Minibinder design against a bacterial acyl carrier protein

The starting design is a helical, 79-residue minibinder that rests its second and fourth helices against an acyl carrier protein from a Pseudomonadota bacterium. All structures and binding outcomes here are computed estimates, and none has been measured.

Target sequence: MIAIEQVLEVLAESLPLPETTYEMGEQAPLLGTIPELDSMAITGIIAGLEKNFGVVFDEEDLDAKAFQTVGILRDLIASKMESRP

Starting binder sequence: SAMREFIREAAEAFVNGDDFEFVVAVRAFVKQVKAEGLESKVDDLVDKYVDEVGKDLSKKEKKELKKEIKQIAHKFLSN

On binder helix 2, Phe20 sits among the target's Leu31, Ile42, Leu62, Asp63, Ala64 and Phe67. Binder Val23 meets target Ser39, Ile42 and Thr43, and binder Val24 meets Leu62. Binder Asp19 hydrogen-bonds to target Ser39, while binder Arg27 forms salt bridges with Glu50 and Glu59, and binder Lys31 with Glu59. On helix 4, Ile72, Lys75 and Phe76 gather around target Thr43. Each round tests binder substitutions together on the current lead, initially this design.

Round 1 combines Val24Leu, Ile72Val and Phe76Leu, and predicted binding is weaker. The new leucines keep the contacts with target Leu62 and Thr43, but Val72 only grazes the target. Smaller side chains on helix 4 may cover Thr43 less well.

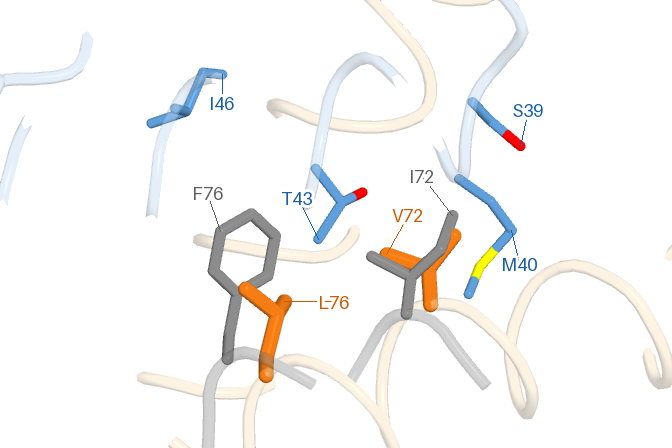
Ile72Val and Phe76Leu near target Ser39, Met40, Thr43 and Ile46, with old side chains gray, new ones orange and target residues blue. Each close-up shows one of several predicted models, with close polar atoms joined by dashes; only those that persist from model to model count as bonds in the text.

For the round 2 variant, with Asp19Leu, Ala28Gly and Ile72Ser, binding probably deteriorates. Leu19 cannot hydrogen-bond to target Ser39, and Gly28 loses a faint contact with Glu59. Ser72 trades nonpolar contact with target Thr43 for a hydrogen bond, which apparently does not compensate.

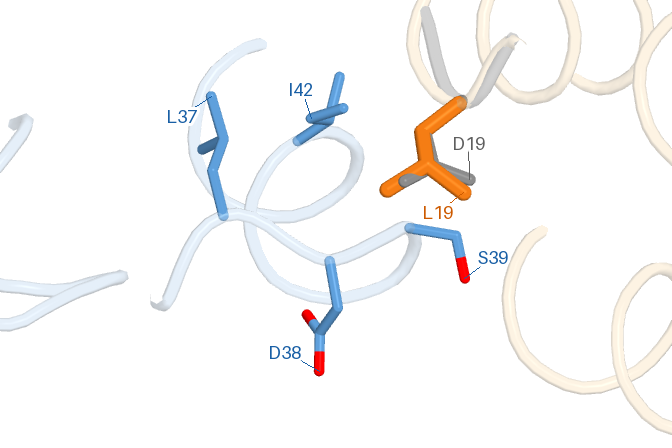
Asp19Leu beside target Asp38, Ser39 and Ile42.

Round 3 brings Asp19Glu, Gln71Leu and Ile72Lys, and the binding outlook is likely negative. Glu19 bonds to the backbone of target Ser39, Lys72 also bonds to that serine, and Leu71 stays marginal. The interface gains contacts, so they do not explain the decline.

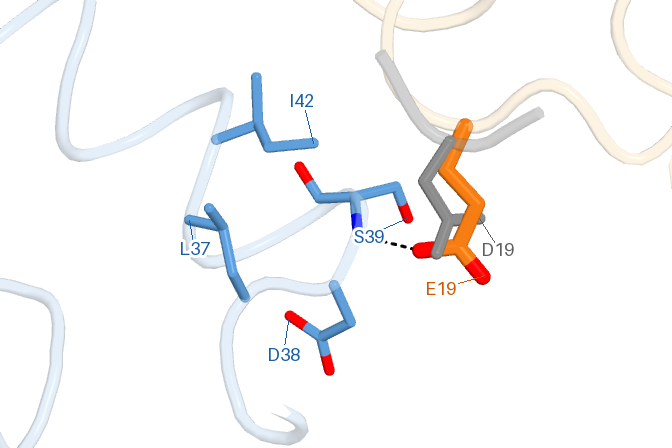
Asp19Glu beside target Asp38, Ser39 and Ile42.

The round 4 binder, bearing Val23Lys, Val24Ala and Ile72Asp, is predicted to underperform the current lead by a wide margin. It cannot be placed reliably on the target, so its contacts are unknown. Charges replacing nonpolar groups near target Ile42 and Thr43 could be costly to bury.

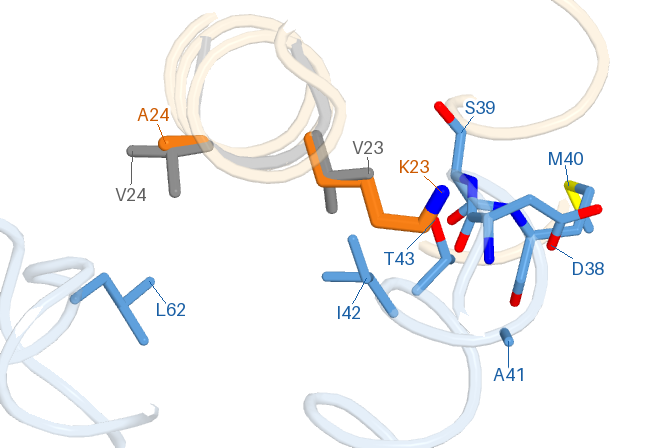
Val23Lys and Val24Ala, laid onto the earlier design's pose, near target Ser39, Ile42, Thr43 and Leu62.

In round 5, expected affinity after Asp19Glu, Val23Leu and Lys31Arg stands far below that of the current lead. Each substitution preserves charge or nonpolar character, yet the model finds no dependable binding position. One possibility is that the space by target Ile42 is too tight for leucine.

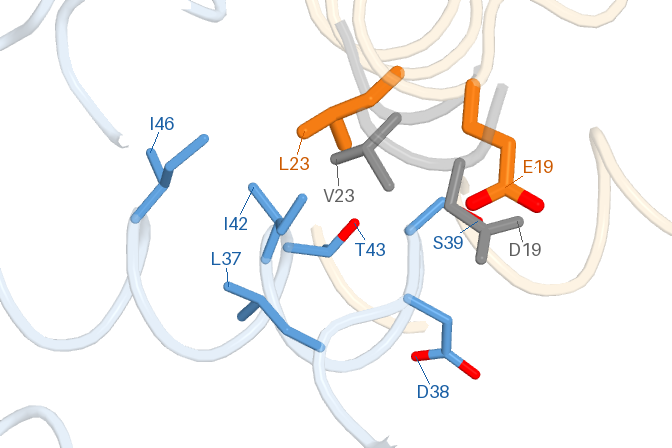
Val23Leu and Asp19Glu near target Asp38, Ser39, Ile42 and Thr43.

Round 6 makes Val24Asn, Arg27Met and Lys75Asp, and the variant is predicted to bind much worse. Its placement is again uncertain. Methionine cannot form the salt bridges to target Glu50 and Glu59, and asparagine is a poor chemical match for Leu62, so both may contribute.

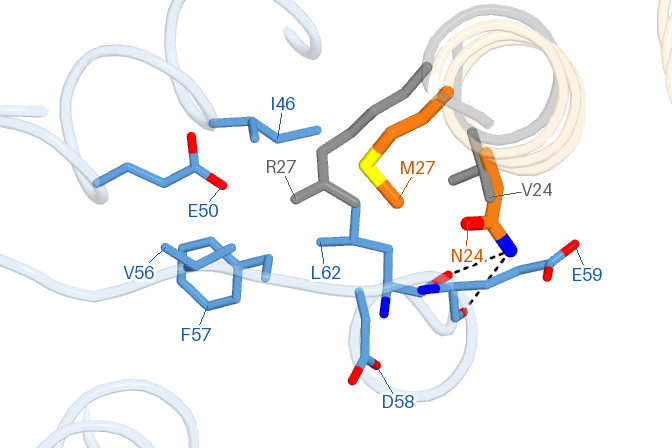
Arg27Met and Val24Asn near target Glu50, Glu59 and Leu62.

Modelled binding after Asp19Leu, Val24Ala and Phe76Trp in round 7 is much weaker. Leu19 exchanges target Ser39 for Ile42, Ala24 still touches Leu62, and Trp76 extends to Ile46. The lost hydrogen bond may matter, but the contacts hardly account for so large a drop.

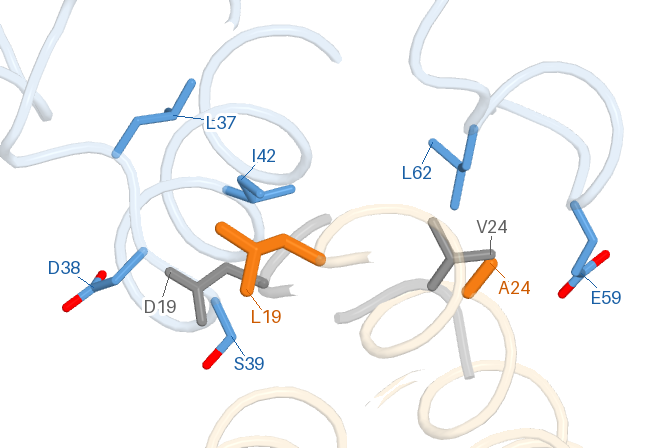
Asp19Leu and Val24Ala near target Asp38, Ser39, Ile42 and Leu62.

With Asp19Glu, Phe20Met and Phe76Gly in round 8, binding probably deteriorates. Glu19 bonds to the target's Ser39 backbone, but Met20 no longer reaches Leu31 or Ala64, suggesting that it fills the pocket less fully than a ring. Gly76 gives up target Thr43, and binder Arg27 loses its bridge to Glu59.

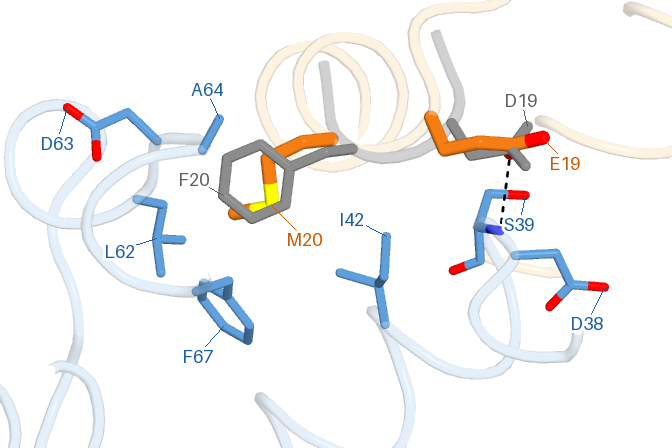
Phe20Met and Asp19Glu near target Ser39, Ile42, Leu62 and Phe67.

Round 9 introduces Asp19Pro, Val23Ile and Val24Ile, and the predicted outlook is strongly negative. Pro19 makes no hydrogen bond to target Ser39, and Ile23 loses Thr43. Ile24 adds contact with target Glu59 as binder Arg27 loses its bridge there. The larger branched side chains may shift how helix 2 sits.

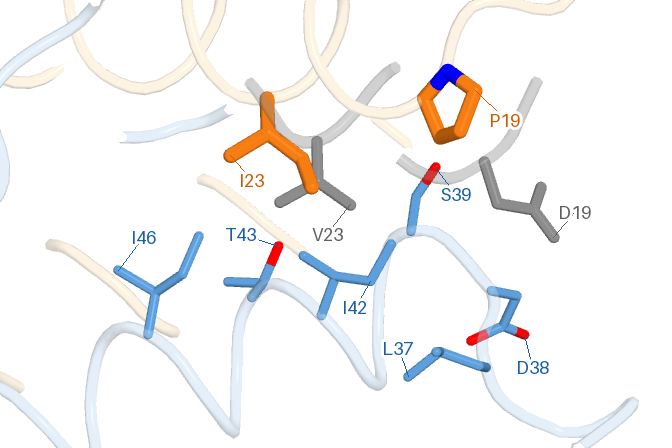
Val23Ile and Asp19Pro near target Ser39, Ile42 and Thr43.

The round 10 binder, carrying Asp19Lys, Val23His and Ala28Tyr, is expected to trail the current lead badly. No trustworthy bound arrangement emerges. Every larger replacement for Val23 so far has accompanied a large decline, which fits a cramped site, although none was tested alone.

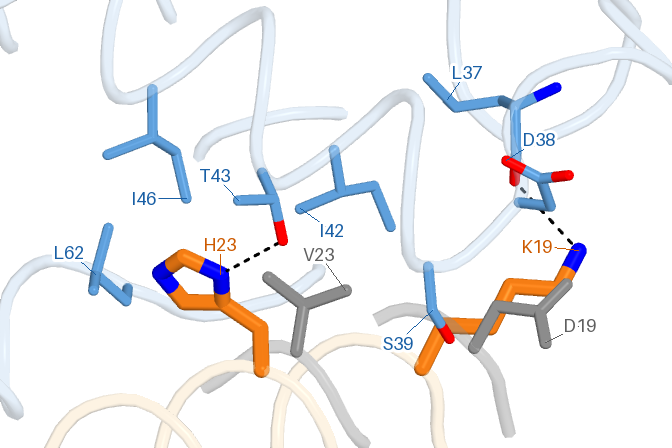
Val23His and Asp19Lys near target Asp38, Ser39, Ile42 and Thr43.

In round 11, predicted affinity after Glu5Asp, Ala28Phe and Lys75Val stands above that of the current lead. Where alanine only brushed target Glu59, Phe28 lies across Asp58, Glu59 and Leu62. Val75 keeps target Thr43, and Asp5 stays out of the interface. Binder Phe6 and Phe76 gain contact with Glu59 and Ile46, respectively, while Arg27 loses Glu59 and Leu62. The ring's broad coverage plausibly helps, though its effect is not isolated. This variant becomes the current lead.

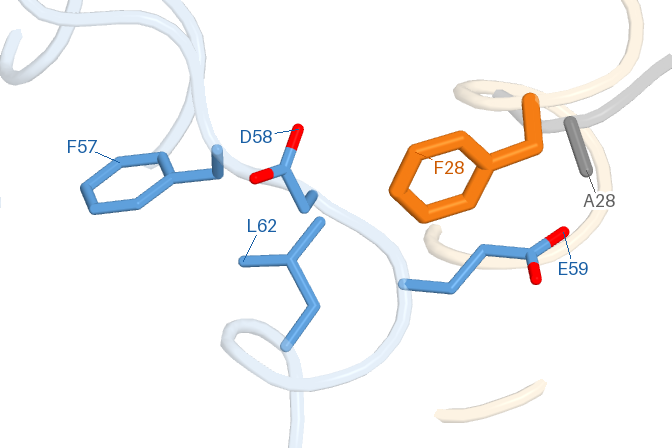
Ala28Phe beside target Asp58, Glu59 and Leu62.

Round 12 tries Phe28Leu, Ile72Tyr and Asn79Leu, and this variant is predicted to bind far worse. Leu28 retains only target Glu59, which binder Phe6 no longer touches, and Leu79 loses asparagine's hydrogen bond to the Ala47 backbone. Tyr72 spreads onto target Ser39 and Met40, apparently without offsetting those losses.

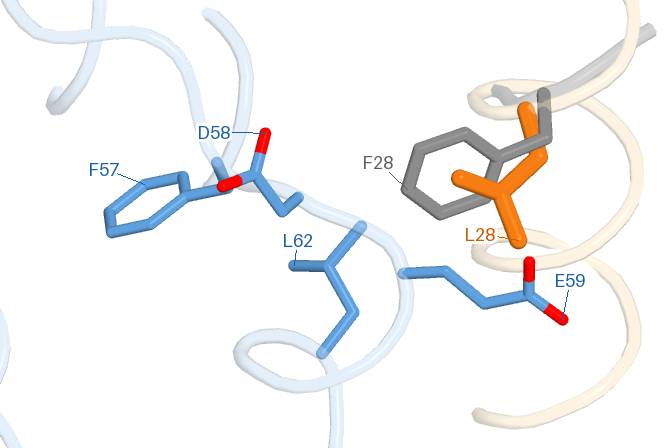
Phe28Leu beside target Asp58, Glu59 and Leu62.

Computed binding after Phe20Trp, Arg27Glu and Ile72Arg in round 13 is weaker. Trp20 keeps the pocket contacts, adds target Ile46 and bonds to the Leu62 backbone, while Arg72 bonds to Ser39. Glu27, however, faces target Glu50 with a like charge. That repulsion is a plausible cause, even though binder Lys31 takes over the salt bridge.

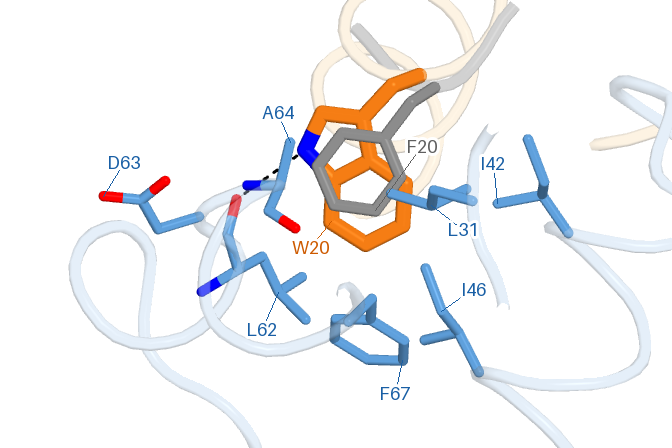
Phe20Trp among target Leu31, Ile42, Ile46, Leu62 and Phe67.

For the round 14 variant, with Phe6Tyr, Phe22Leu and Arg27Lys, binding probably improves. Tyr6 adds a hydrogen bond to target Glu59, presumably through its hydroxyl. Lys27 keeps the Glu50 salt bridge and gives up a bond to the target's Phe57 backbone, but lays its chain against Ile46 and Leu62. Leu22 remains peripheral. Elsewhere, binder Glu68 gains a bond to Ser39, and Asn79 loses its bond to Ala47. The credit cannot be divided, and all three substitutions carry forward into the current lead.

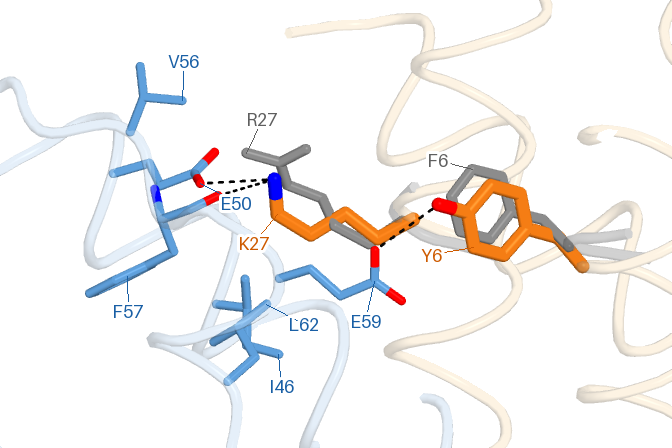
Arg27Lys and Phe6Tyr near target Ile46, Glu50, Glu59 and Leu62.

Round 15 combines Phe28Asp, Val75Leu and Asn79Ala, and the binding outlook is likely negative. Asp28 gives up target Asp58 and Leu62 and puts a negative charge beside Glu59, which probably repels it. Leu75 adds contact with target Gly44, and position 79 stays marginal.

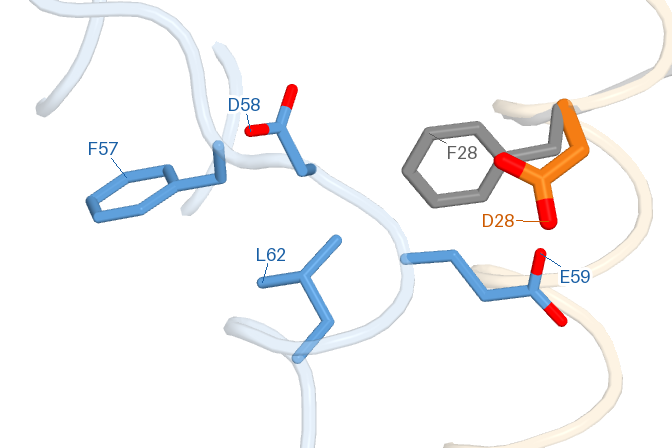
Phe28Asp beside target Asp58, Glu59 and Leu62.

The round 16 binder, bearing Val24Ala, Phe28Thr and Glu68Asp, is predicted to underperform the current lead. Ala24 still meets target Leu62, but Thr28 touches only Glu59, and the shorter Asp68 loses the hydrogen bond to Ser39. Reduced coverage and reach are reasonable explanations.

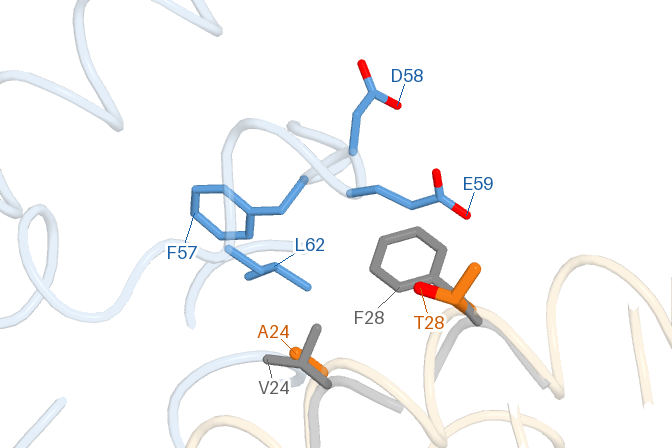
Phe28Thr and Val24Ala near target Asp58, Glu59 and Leu62.

The best design overall is the round 14 variant, which is predicted to bind better than the start and has a confidently modelled interface. It carries Glu5Asp, Phe6Tyr, Phe22Leu, Arg27Lys, Ala28Phe and Lys75Val.

Final binder sequence: SAMRDYIREAAEAFVNGDDFELVVAVKFFVKQVKAEGLESKVDDLVDKYVDEVGKDLSKKEKKELKKEIKQIAHVFLSN

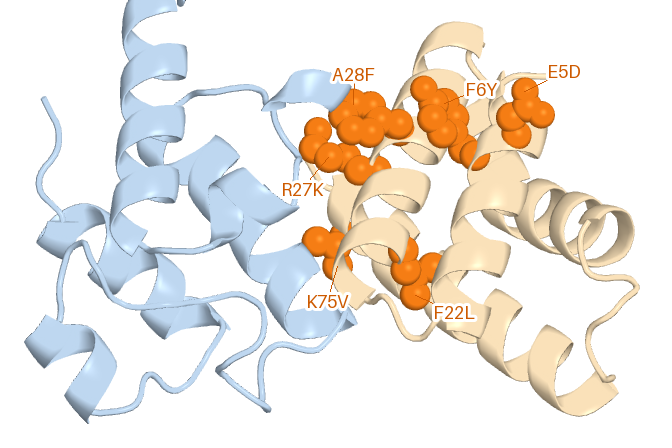
The whole final complex, with the target pale blue, the binder pale orange and side chains that differ from the start as orange spheres.

Against this target, the predictions favor a nonpolar core on binder helix 2: an aromatic ring at position 20 in the pocket lined by target Ile42, Leu62 and Phe67, compact valines at 23 and 24, and phenylalanine at 28 across target Asp58, Glu59 and Leu62. Around that core they favor a positive side chain at 27 for target Glu50, tyrosine at 6 for Glu59, and Asp19 and Glu68 beside Ser39. Helix 4 fares best with nonpolar Ile72, Val75 and Phe76 over target Thr43.

The predictions disfavor anything larger than valine at binder position 23, smaller side chains in place of the rings at 20, 28 and 76, and acidic residues at 27 or 28 facing the target's glutamates. Extra hydrogen bonds from position 72 bring no evident benefit. Because every substitution was tested alongside others, these preferences remain inferences.